The target is UPF0102 protein SAMN03159496_01167, from Hyphomicrobiales.

Target sequence: MTASGSMPEGRQQKRRRAERRGHLSEYWAALYLLMKGYRILALRYRTRLGEVDIVARKKALVVFVEVKARAREGDAIDAVGFGTQRRIKAASEIWISRRRDAHLLSFRYDIIAMLPRRLPRHFPDAF

Starting minibinder sequence: DSEEEQNFLKLILKLLYRIRILREEEKSSDSDEEVEERYKELREILLHAMYQLFEGKDGMTYEEFIKLIRQ

Predicted starting complex, target first:
Amino acid sequence: MTASGSMPEGRQQKRRRAERRGHLSEYWAALYLLMKGYRILALRYRTRLGEVDIVARKKALVVFVEVKARAREGDAIDAVGFGTQRRIKAASEIWISRRRDAHLLSFRYDIIAMLPRRLPRHFPDAF
Amino acid sequence: DSEEEQNFLKLILKLLYRIRILREEEKSSDSDEEVEERYKELREILLHAMYQLFEGKDGMTYEEFIKLIRQ
Repeated sequence: MTASGSMPEGRQQKRRRAERRGHLSEYWAALYLLMKGYRILALRYRTRLGEVDIVARKKALVVFVEVKARAREGDAIDAVGFGTQRRIKAASEIWISRRRDAHLLSFRYDIIAMLPRRLPRHFPDAF
Repeated sequence: DSEEEQNFLKLILKLLYRIRILREEEKSSDSDEEVEERYKELREILLHAMYQLFEGKDGMTYEEFIKLIRQ
């Protein structure tokens, strides 16, 4: 299989549309958190050790959120997510290390599962 | 469906742009109360906009919508 990225333009447009759809879930989850009273501190926080989909804050609580684009049972998410949990925690530790006020904050790791045309499901303290 | 998705995407992008502006203003603000007040204003705008988009569930009041968002 040879994947050529030079042309055609239709393929680039399809890729851009797929990328926008992939990001819509994270954007919607961030707006959902905002509606629940959180401030959004970062979207798609990336480090060389890992990444966090959303970093949000409500009062002194900072949550690191993994967004699941399709609904899954919680047990299946936990079983599949060990490596992902490690990467999230690694990235979160870098984020925390850059905060001067970290000693005043509490931290939690949440999952938000997106459902088609329904409100997301929020799983606080999921790992 | 496609047209609704495009309108919903535009709303999401507009609101995310406003959040980005708030984060930039946050760096220039000395007061957490000023930041919180601006987030409160944005949140109210978002809640009303989302209620208007989803009031297609006939009979839902704004209070019922807020309750659904919270839980």

Every structure here is a computed model, and every verdict on binding is a prediction rather than a measurement.

In the binder's second helix, Arg43 hydrogen-bonds to the backbone of target Leu34 and Tyr38 and rests against Leu34 and Gly37. Which way does the substitution R43H shift predicted affinity? Downward; affinity likely drops. The variant has no reliably modelled position on the target. Histidine is shorter and mostly uncharged, so it probably cannot engage the same backbone groups. The starting design remains the parent sequence, the best so far and the base for further substitutions.

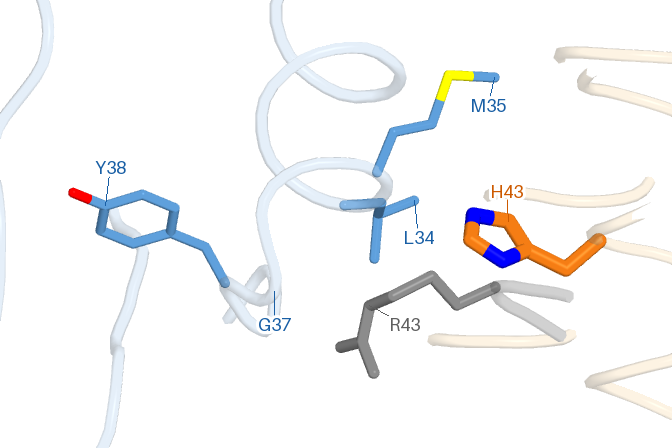
R43H beside target Leu34, Met35, Gly37 and Tyr38, with the old side chain in gray, the new one in orange and target residues in blue. The close-ups each come from a single predicted structure, whose polar contacts are dashed; the text follows the consensus of the predictions, so the two can differ.

Ile19, in the binder's first helix, leans on target Leu34. Should we consider I19L a downgrade from the parent sequence? No, it is a predicted upgrade, and we carry it forward. Leu19 only grazes target Leu31, Leu34 and Ile40. Binder Ile12 gains contact with target Trp28, while binder Arg23, Val35 and Ile69 each lose some packing. Moving the side chain's branch away from the backbone may suit the helix, but the contacts do not explain the gain.

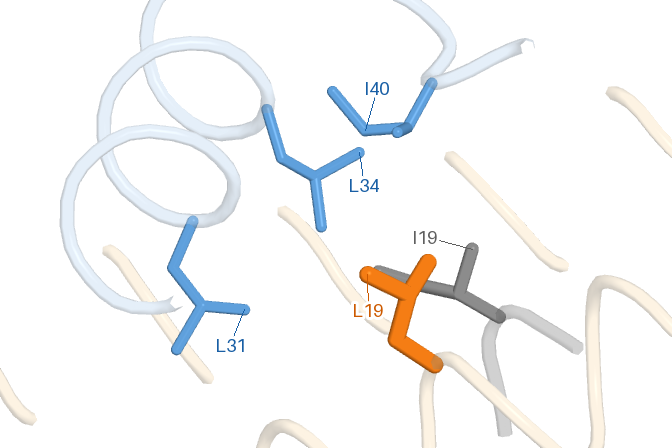
I19L with target Leu31, Leu34 and Ile40.

Binder Ser2, at the start of the first helix, has no lasting contact with the target. Is it true that S2K would leave binding unaffected? Yes, predicted binding is essentially unaffected. Lysine finds no steady partner either, which is presumably why the added charge matters so little. The parent sequence keeps its serine.

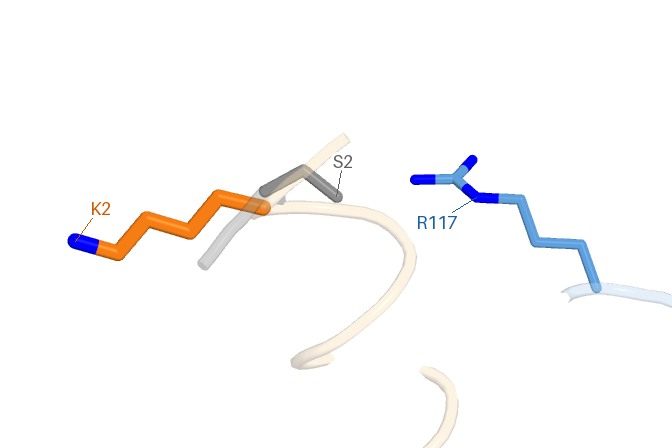
S2K shown with target Arg117.

Binder Arg43 still bonds to the backbone of target Leu34 and Tyr38, and lies against Leu34, Met35 and Gly37. In which direction does R43M move affinity? Downward; affinity likely drops sharply. The binder can no longer be placed with confidence. Methionine mimics arginine's long, nonpolar stem but donates no side-chain hydrogen bonds, which suggests that packing alone is not enough here.

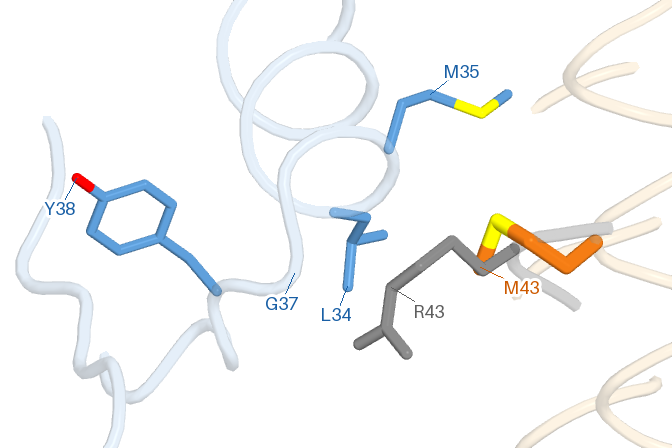
R43M with target Leu34, Met35, Gly37 and Tyr38.

R43Q replaces that same backbone-bonding arginine with a neutral amide. Does this variant count as a downgrade? Yes, it is a predicted downgrade, again without a dependable model of the complex. Glutamine can donate hydrogen bonds, but it probably lacks the reach and positive charge that suit the carbonyls exposed where the target's helix ends.

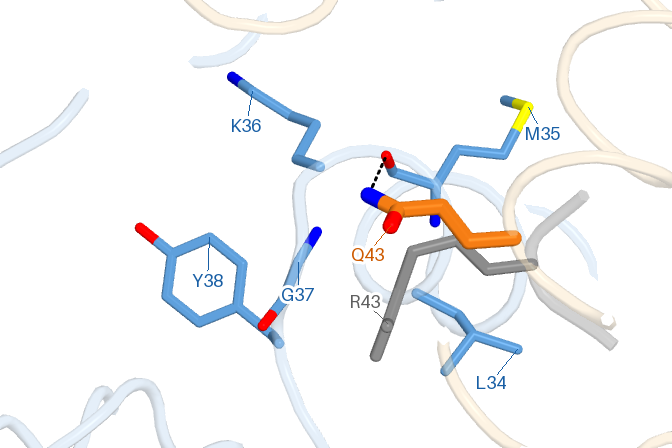
R43Q with target Leu34, Met35, Lys36, Gly37 and Tyr38.

In the binder's first helix, Leu15 sits against target Leu31, while Glu55 in its second helix has no regular partner. Would L15R together with E55R leave binding unaffected? No, binding is predicted to drop. Neither arginine holds a contact, and the binder shifts. It picks up some packing elsewhere, but its Ile12, Leu16 and Glu26 lose their respective contacts with target Trp28, Tyr27 and Arg39. A charge beside the nonpolar Leu31 may be responsible, though we cannot separate the two substitutions.

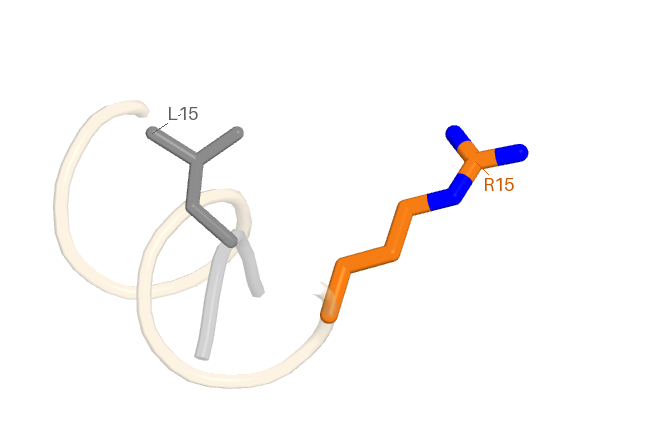
L15R, with the old binder laid onto the new pose and no target residue close enough to be drawn.

Glu26, in a binder loop, forms a salt bridge with target Arg39. Which way does E26I shift affinity? Upward; affinity likely rises, and this variant becomes the parent sequence. Ile26 makes no persistent contact itself. However, binder Arg23 gains a hydrogen bond to the backbone of target Ile40, and target Arg39 gains a backbone hydrogen bond with binder Asp32 and packing from binder Val35. With binder Asp32 and Glu36 already nearby, a third acid may be dispensable, and removing it may let Arg39 settle against the second helix.

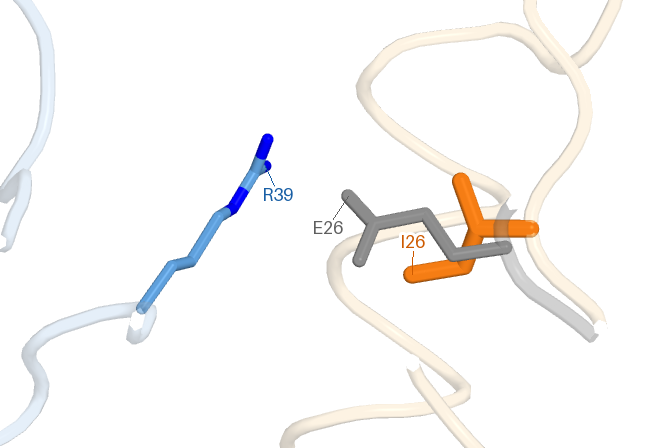
E26I with target Arg39.

Binder Asp1, at the tip of the chain, has no stable contact. Tyr39, in the second helix, presses on target Leu34 and Arg39 and hydrogen-bonds to the backbone of Ile40. Is the variant with D1N and Y39G a downgrade? Yes, a large predicted downgrade, with no trustworthy placement on the target. Glycine removes both the ring and its hydroxyl, making it the likelier cause, although neither substitution is tested alone.

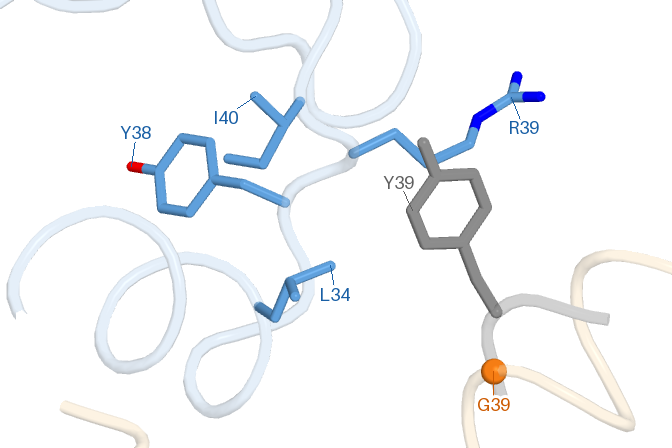
Y39G with target Leu34, Tyr38, Arg39 and Ile40.

Glu36, in the binder's second helix, makes a salt bridge with target Arg39. Is it true that E36D would leave binding as it is? No, predicted binding drops. Asp36 keeps the bridge, and binder Phe54 gains contact with target Leu119, but binder Arg70 loses its hydrogen bond to the backbone of target Met35. Perhaps the shorter acid holds the bridge only at some cost to the fit elsewhere.

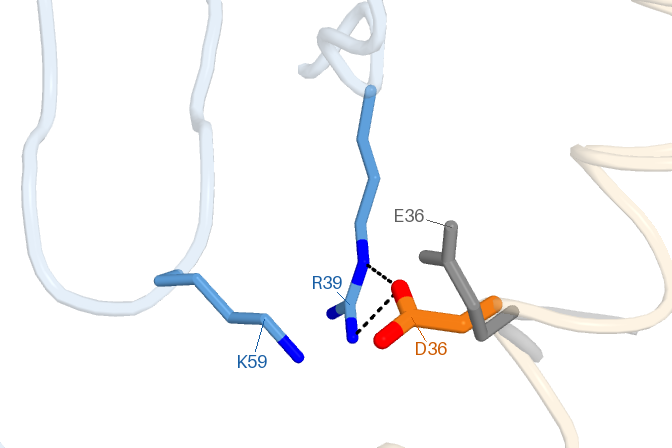
E36D with target Arg39 and Lys59.

Glu5, in the binder's first helix, pairs with the charge of target Arg21, and binder Tyr39 engages target Leu34, Arg39 and Ile40. Where do E5Q and Y39Q together send affinity? Downward; affinity likely falls a long way, and the modelled complex becomes uncertain. The variant gives up both a charge and a broad aromatic surface, and either loss could contribute.

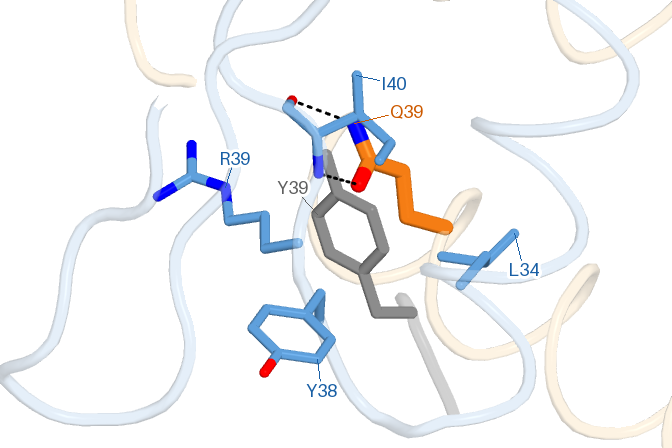
Y39Q with target Leu34, Tyr38, Arg39 and Ile40.

Ile69, in the binder's third helix, touches target Met35, Lys36 and Leu119. Should we call I69V a downgrade? No, it is predicted to be essentially a lateral move. Valine, one carbon smaller, keeps Met35 and Lys36 but lets go of Leu119, so that contact seems to add little. The parent sequence retains isoleucine.

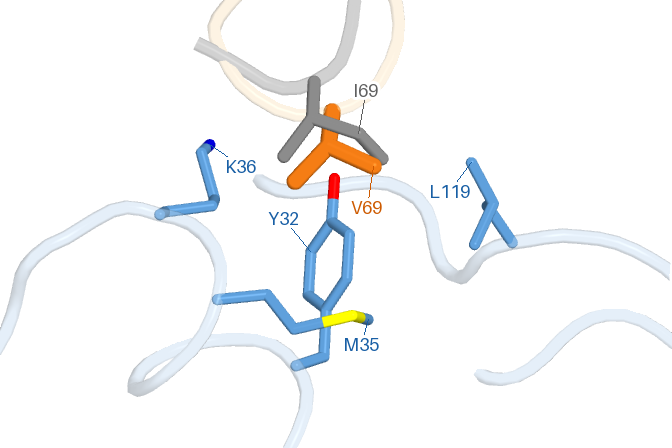
I69V with target Tyr32, Met35, Lys36 and Leu119.

Met50, in the binder's second helix, nestles against target Trp28 and Met35, while binder Glu5 bridges to target Arg21. Would binding be unaffected by E5Y combined with M50R? No, it is expected to drop steeply, and no convincing bound arrangement emerges. Pushing a charge into a nonpolar patch is plausibly costly, but removing the acid at position 5 may share the blame.

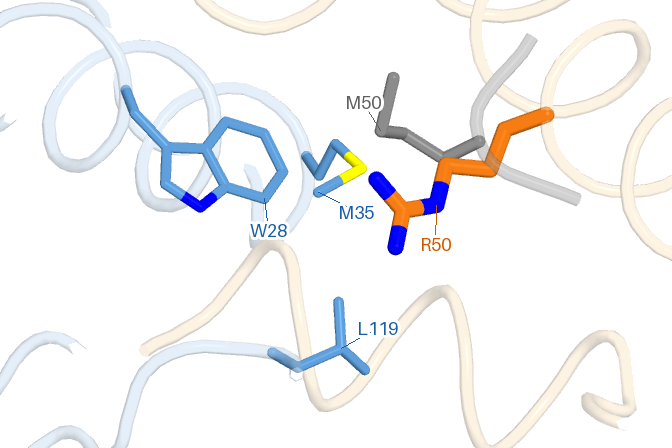
M50R, with the variant laid onto the earlier design's pose, beside target Trp28, Met35 and Leu119.

Binder Tyr39 lies on target Leu34 and Arg39 and bonds to Ile40, whereas Phe54, further along the second helix, has no consistent contact. In which direction do Y39Q and F54M shift affinity? Downward; affinity likely drops a great deal. Gln39 keeps those contacts, including the backbone hydrogen bond, yet the binder moves. Its Phe8 leaves target Trp28, and its Arg23 loses the bond to target Ile40 and approaches the like charge of target Arg44. The tyrosine ring may help seat the binder, though F54M could also play a part.

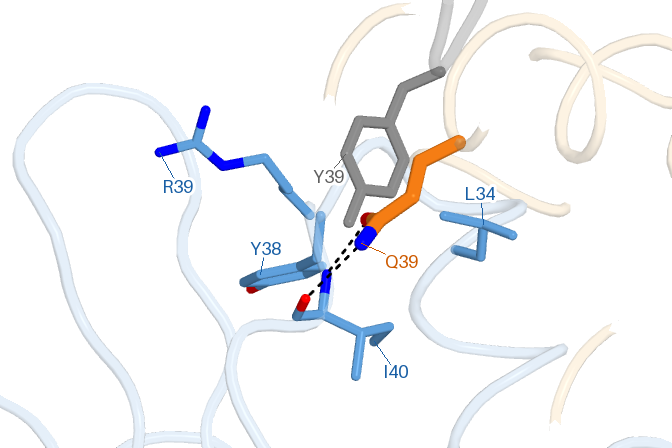
Y39Q beside target Leu34, Tyr38, Arg39 and Ile40.

Glu4, in the binder's first helix, holds nothing on the target steadily, and binder Glu36 pairs with target Arg39. Is E4I with E36D a downgrade from the parent sequence? Yes, a severe predicted downgrade. Ile4 finds no partner and Asp36 keeps the salt bridge, so these contacts do not account for the loss. Since E36D alone fares less badly, E4I appears to add a cost, perhaps by leaving a greasy side chain exposed.

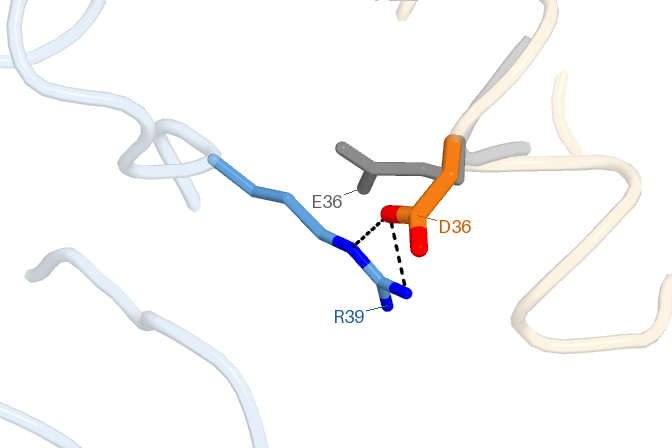
E36D with target Arg39.

Binder Arg43 continues to donate hydrogen bonds to the backbone of target Leu34 and Tyr38. Is it true that R43L would make no difference to binding? No, predicted binding drops greatly, and the binder's position is unresolved. Like methionine, leucine offers only nonpolar surface. Histidine and glutamine also fall short, so this site seems to need arginine's combination of length, charge and hydrogen-bond donors.

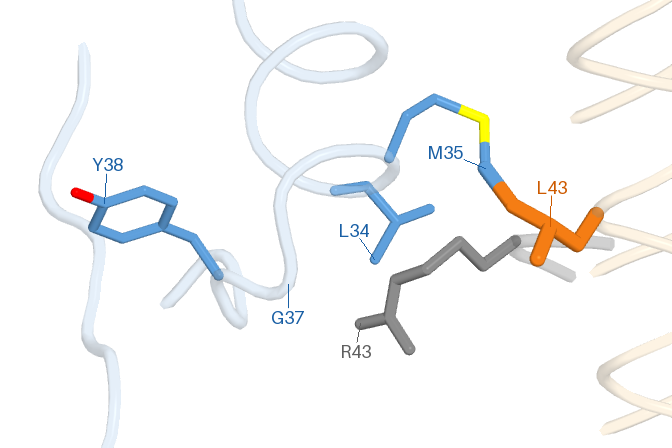
R43L with target Leu34, Met35, Gly37 and Tyr38.

Binder Tyr39 spans target Leu34, Arg39 and Ile40, and binder Ile69 rests on target Met35, Lys36 and Leu119. Which way do Y39N and I69E move affinity? Downward; affinity likely falls heavily, and there is no reliable complex to inspect. Asparagine lacks the ring, and glutamate brings a charge to a largely nonpolar contact. Both could hurt, in proportions we cannot tell.

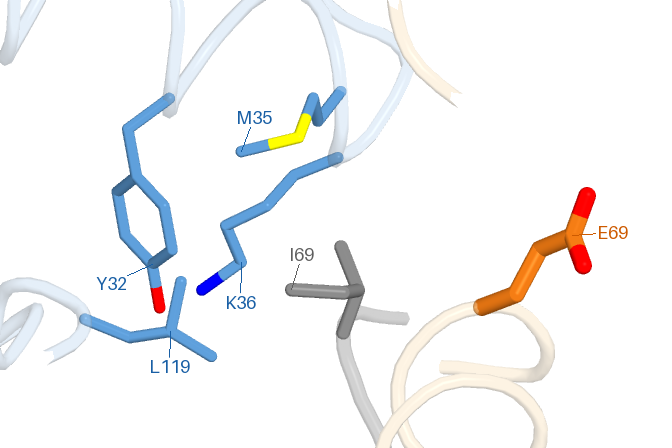
I69E, with the variant laid onto the earlier design's pose, beside target Tyr32, Met35, Lys36 and Leu119.

In the binder's first helix, Leu15 contacts target Leu31, and Arg20 has no lasting partner. Should the variant with L15G and R20K be considered a downgrade? No, it is a predicted upgrade, and both substitutions enter the parent sequence. Gly15 merely brushes Leu31, and Lys20 makes no sustained contact. The contacts leave this gain unexplained, and neither substitution can take the credit alone, but a leucine at position 15 is apparently not essential.

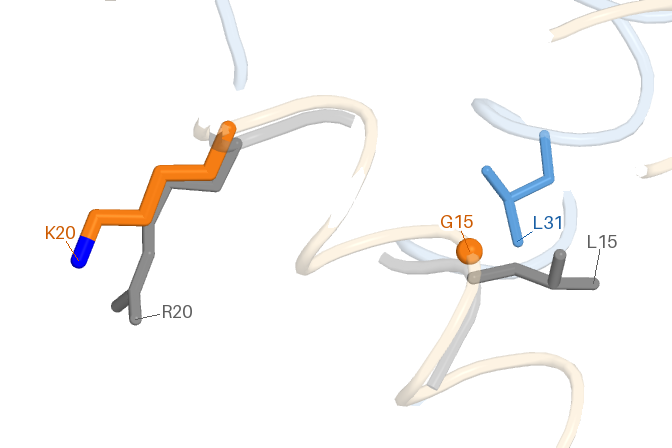
L15G and R20K with target Leu31.

Also in the first helix, binder Leu16 leans on target Tyr27 and Leu31, and binder Arg23 now hydrogen-bonds to the backbone of target Leu41. Would L16I and R23M leave binding unaffected? No, binding is predicted to rise, and we keep both. Ile16 retains the same partners, while Met23 trades the hydrogen bond for packing against target Ile40 and Ala42. Binder Ile12 and Leu13 also reach target Tyr27, and binder Lys20 meets target Leu43. Broader nonpolar contact along the helix is the likely reason, with the credit belonging to the pair.

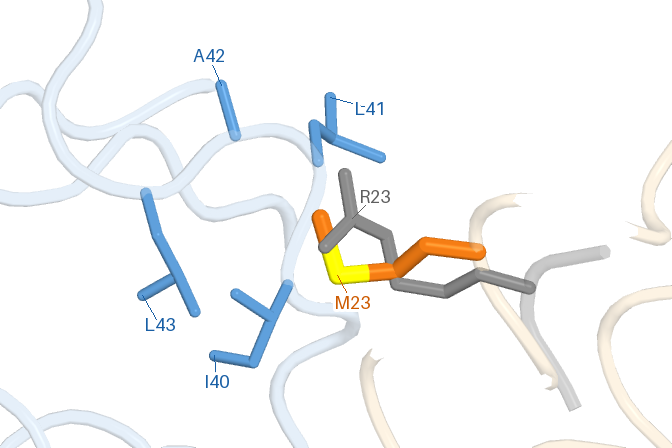
R23M with target Ile40, Leu41, Ala42 and Leu43.

This last variant is the best overall. It carries L15G, L16I, I19L, R20K, R23M and E26I, has a confidently modelled interface, and is predicted to bind far better than the starting design.

Final sequence: DSEEEQNFLKLILKGIYRLKILMEEIKSSDSDEEVEERYKELREILLHAMYQLFEGKDGMTYEEFIKLIRQ

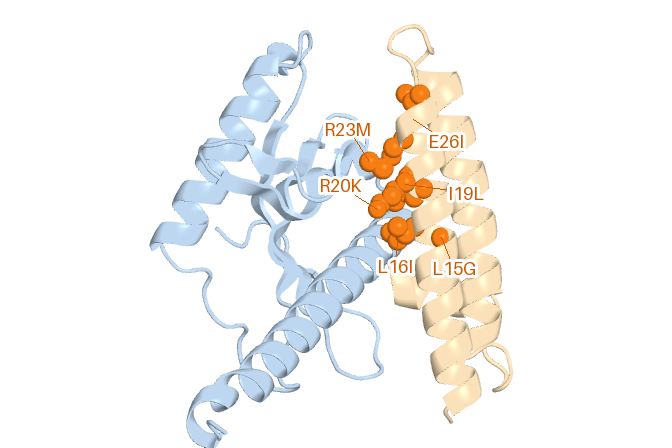
The whole final complex, with the target in pale blue, the binder in pale orange and the side chains that differ from the start as orange spheres.

So what does this target want from a binder? The predictions favor an arginine at binder position 43, bonding to the backbone of target Leu34, Gly37 and Tyr38. They also favor tyrosine at binder position 39, against target Leu34, Arg39 and Ile40, although that evidence comes entirely from paired substitutions. Target Arg39 is well served by acids at binder positions 32 and 36, with glutamate preferred at 36, while position 26 does better with isoleucine than with another acid.

Around these anchors, the favored surface is mostly nonpolar. Binder Phe8, Leu9, Ile12, Leu13 and Ile16 cover target Leu24, Tyr27, Trp28 and Leu31, and binder Leu19 and Met23 meet the target strand around Ile40. Binder Leu42, Leu46, Leu47 and Met50 surround target Leu34 and Met35, and binder position 69 accepts either isoleucine or valine. The predictions argue against replacing binder Arg43, shrinking Tyr39 or shortening Glu36. Less certainly, because those substitutions come in pairs, they also argue against placing a charge at binder position 15, 50 or 69.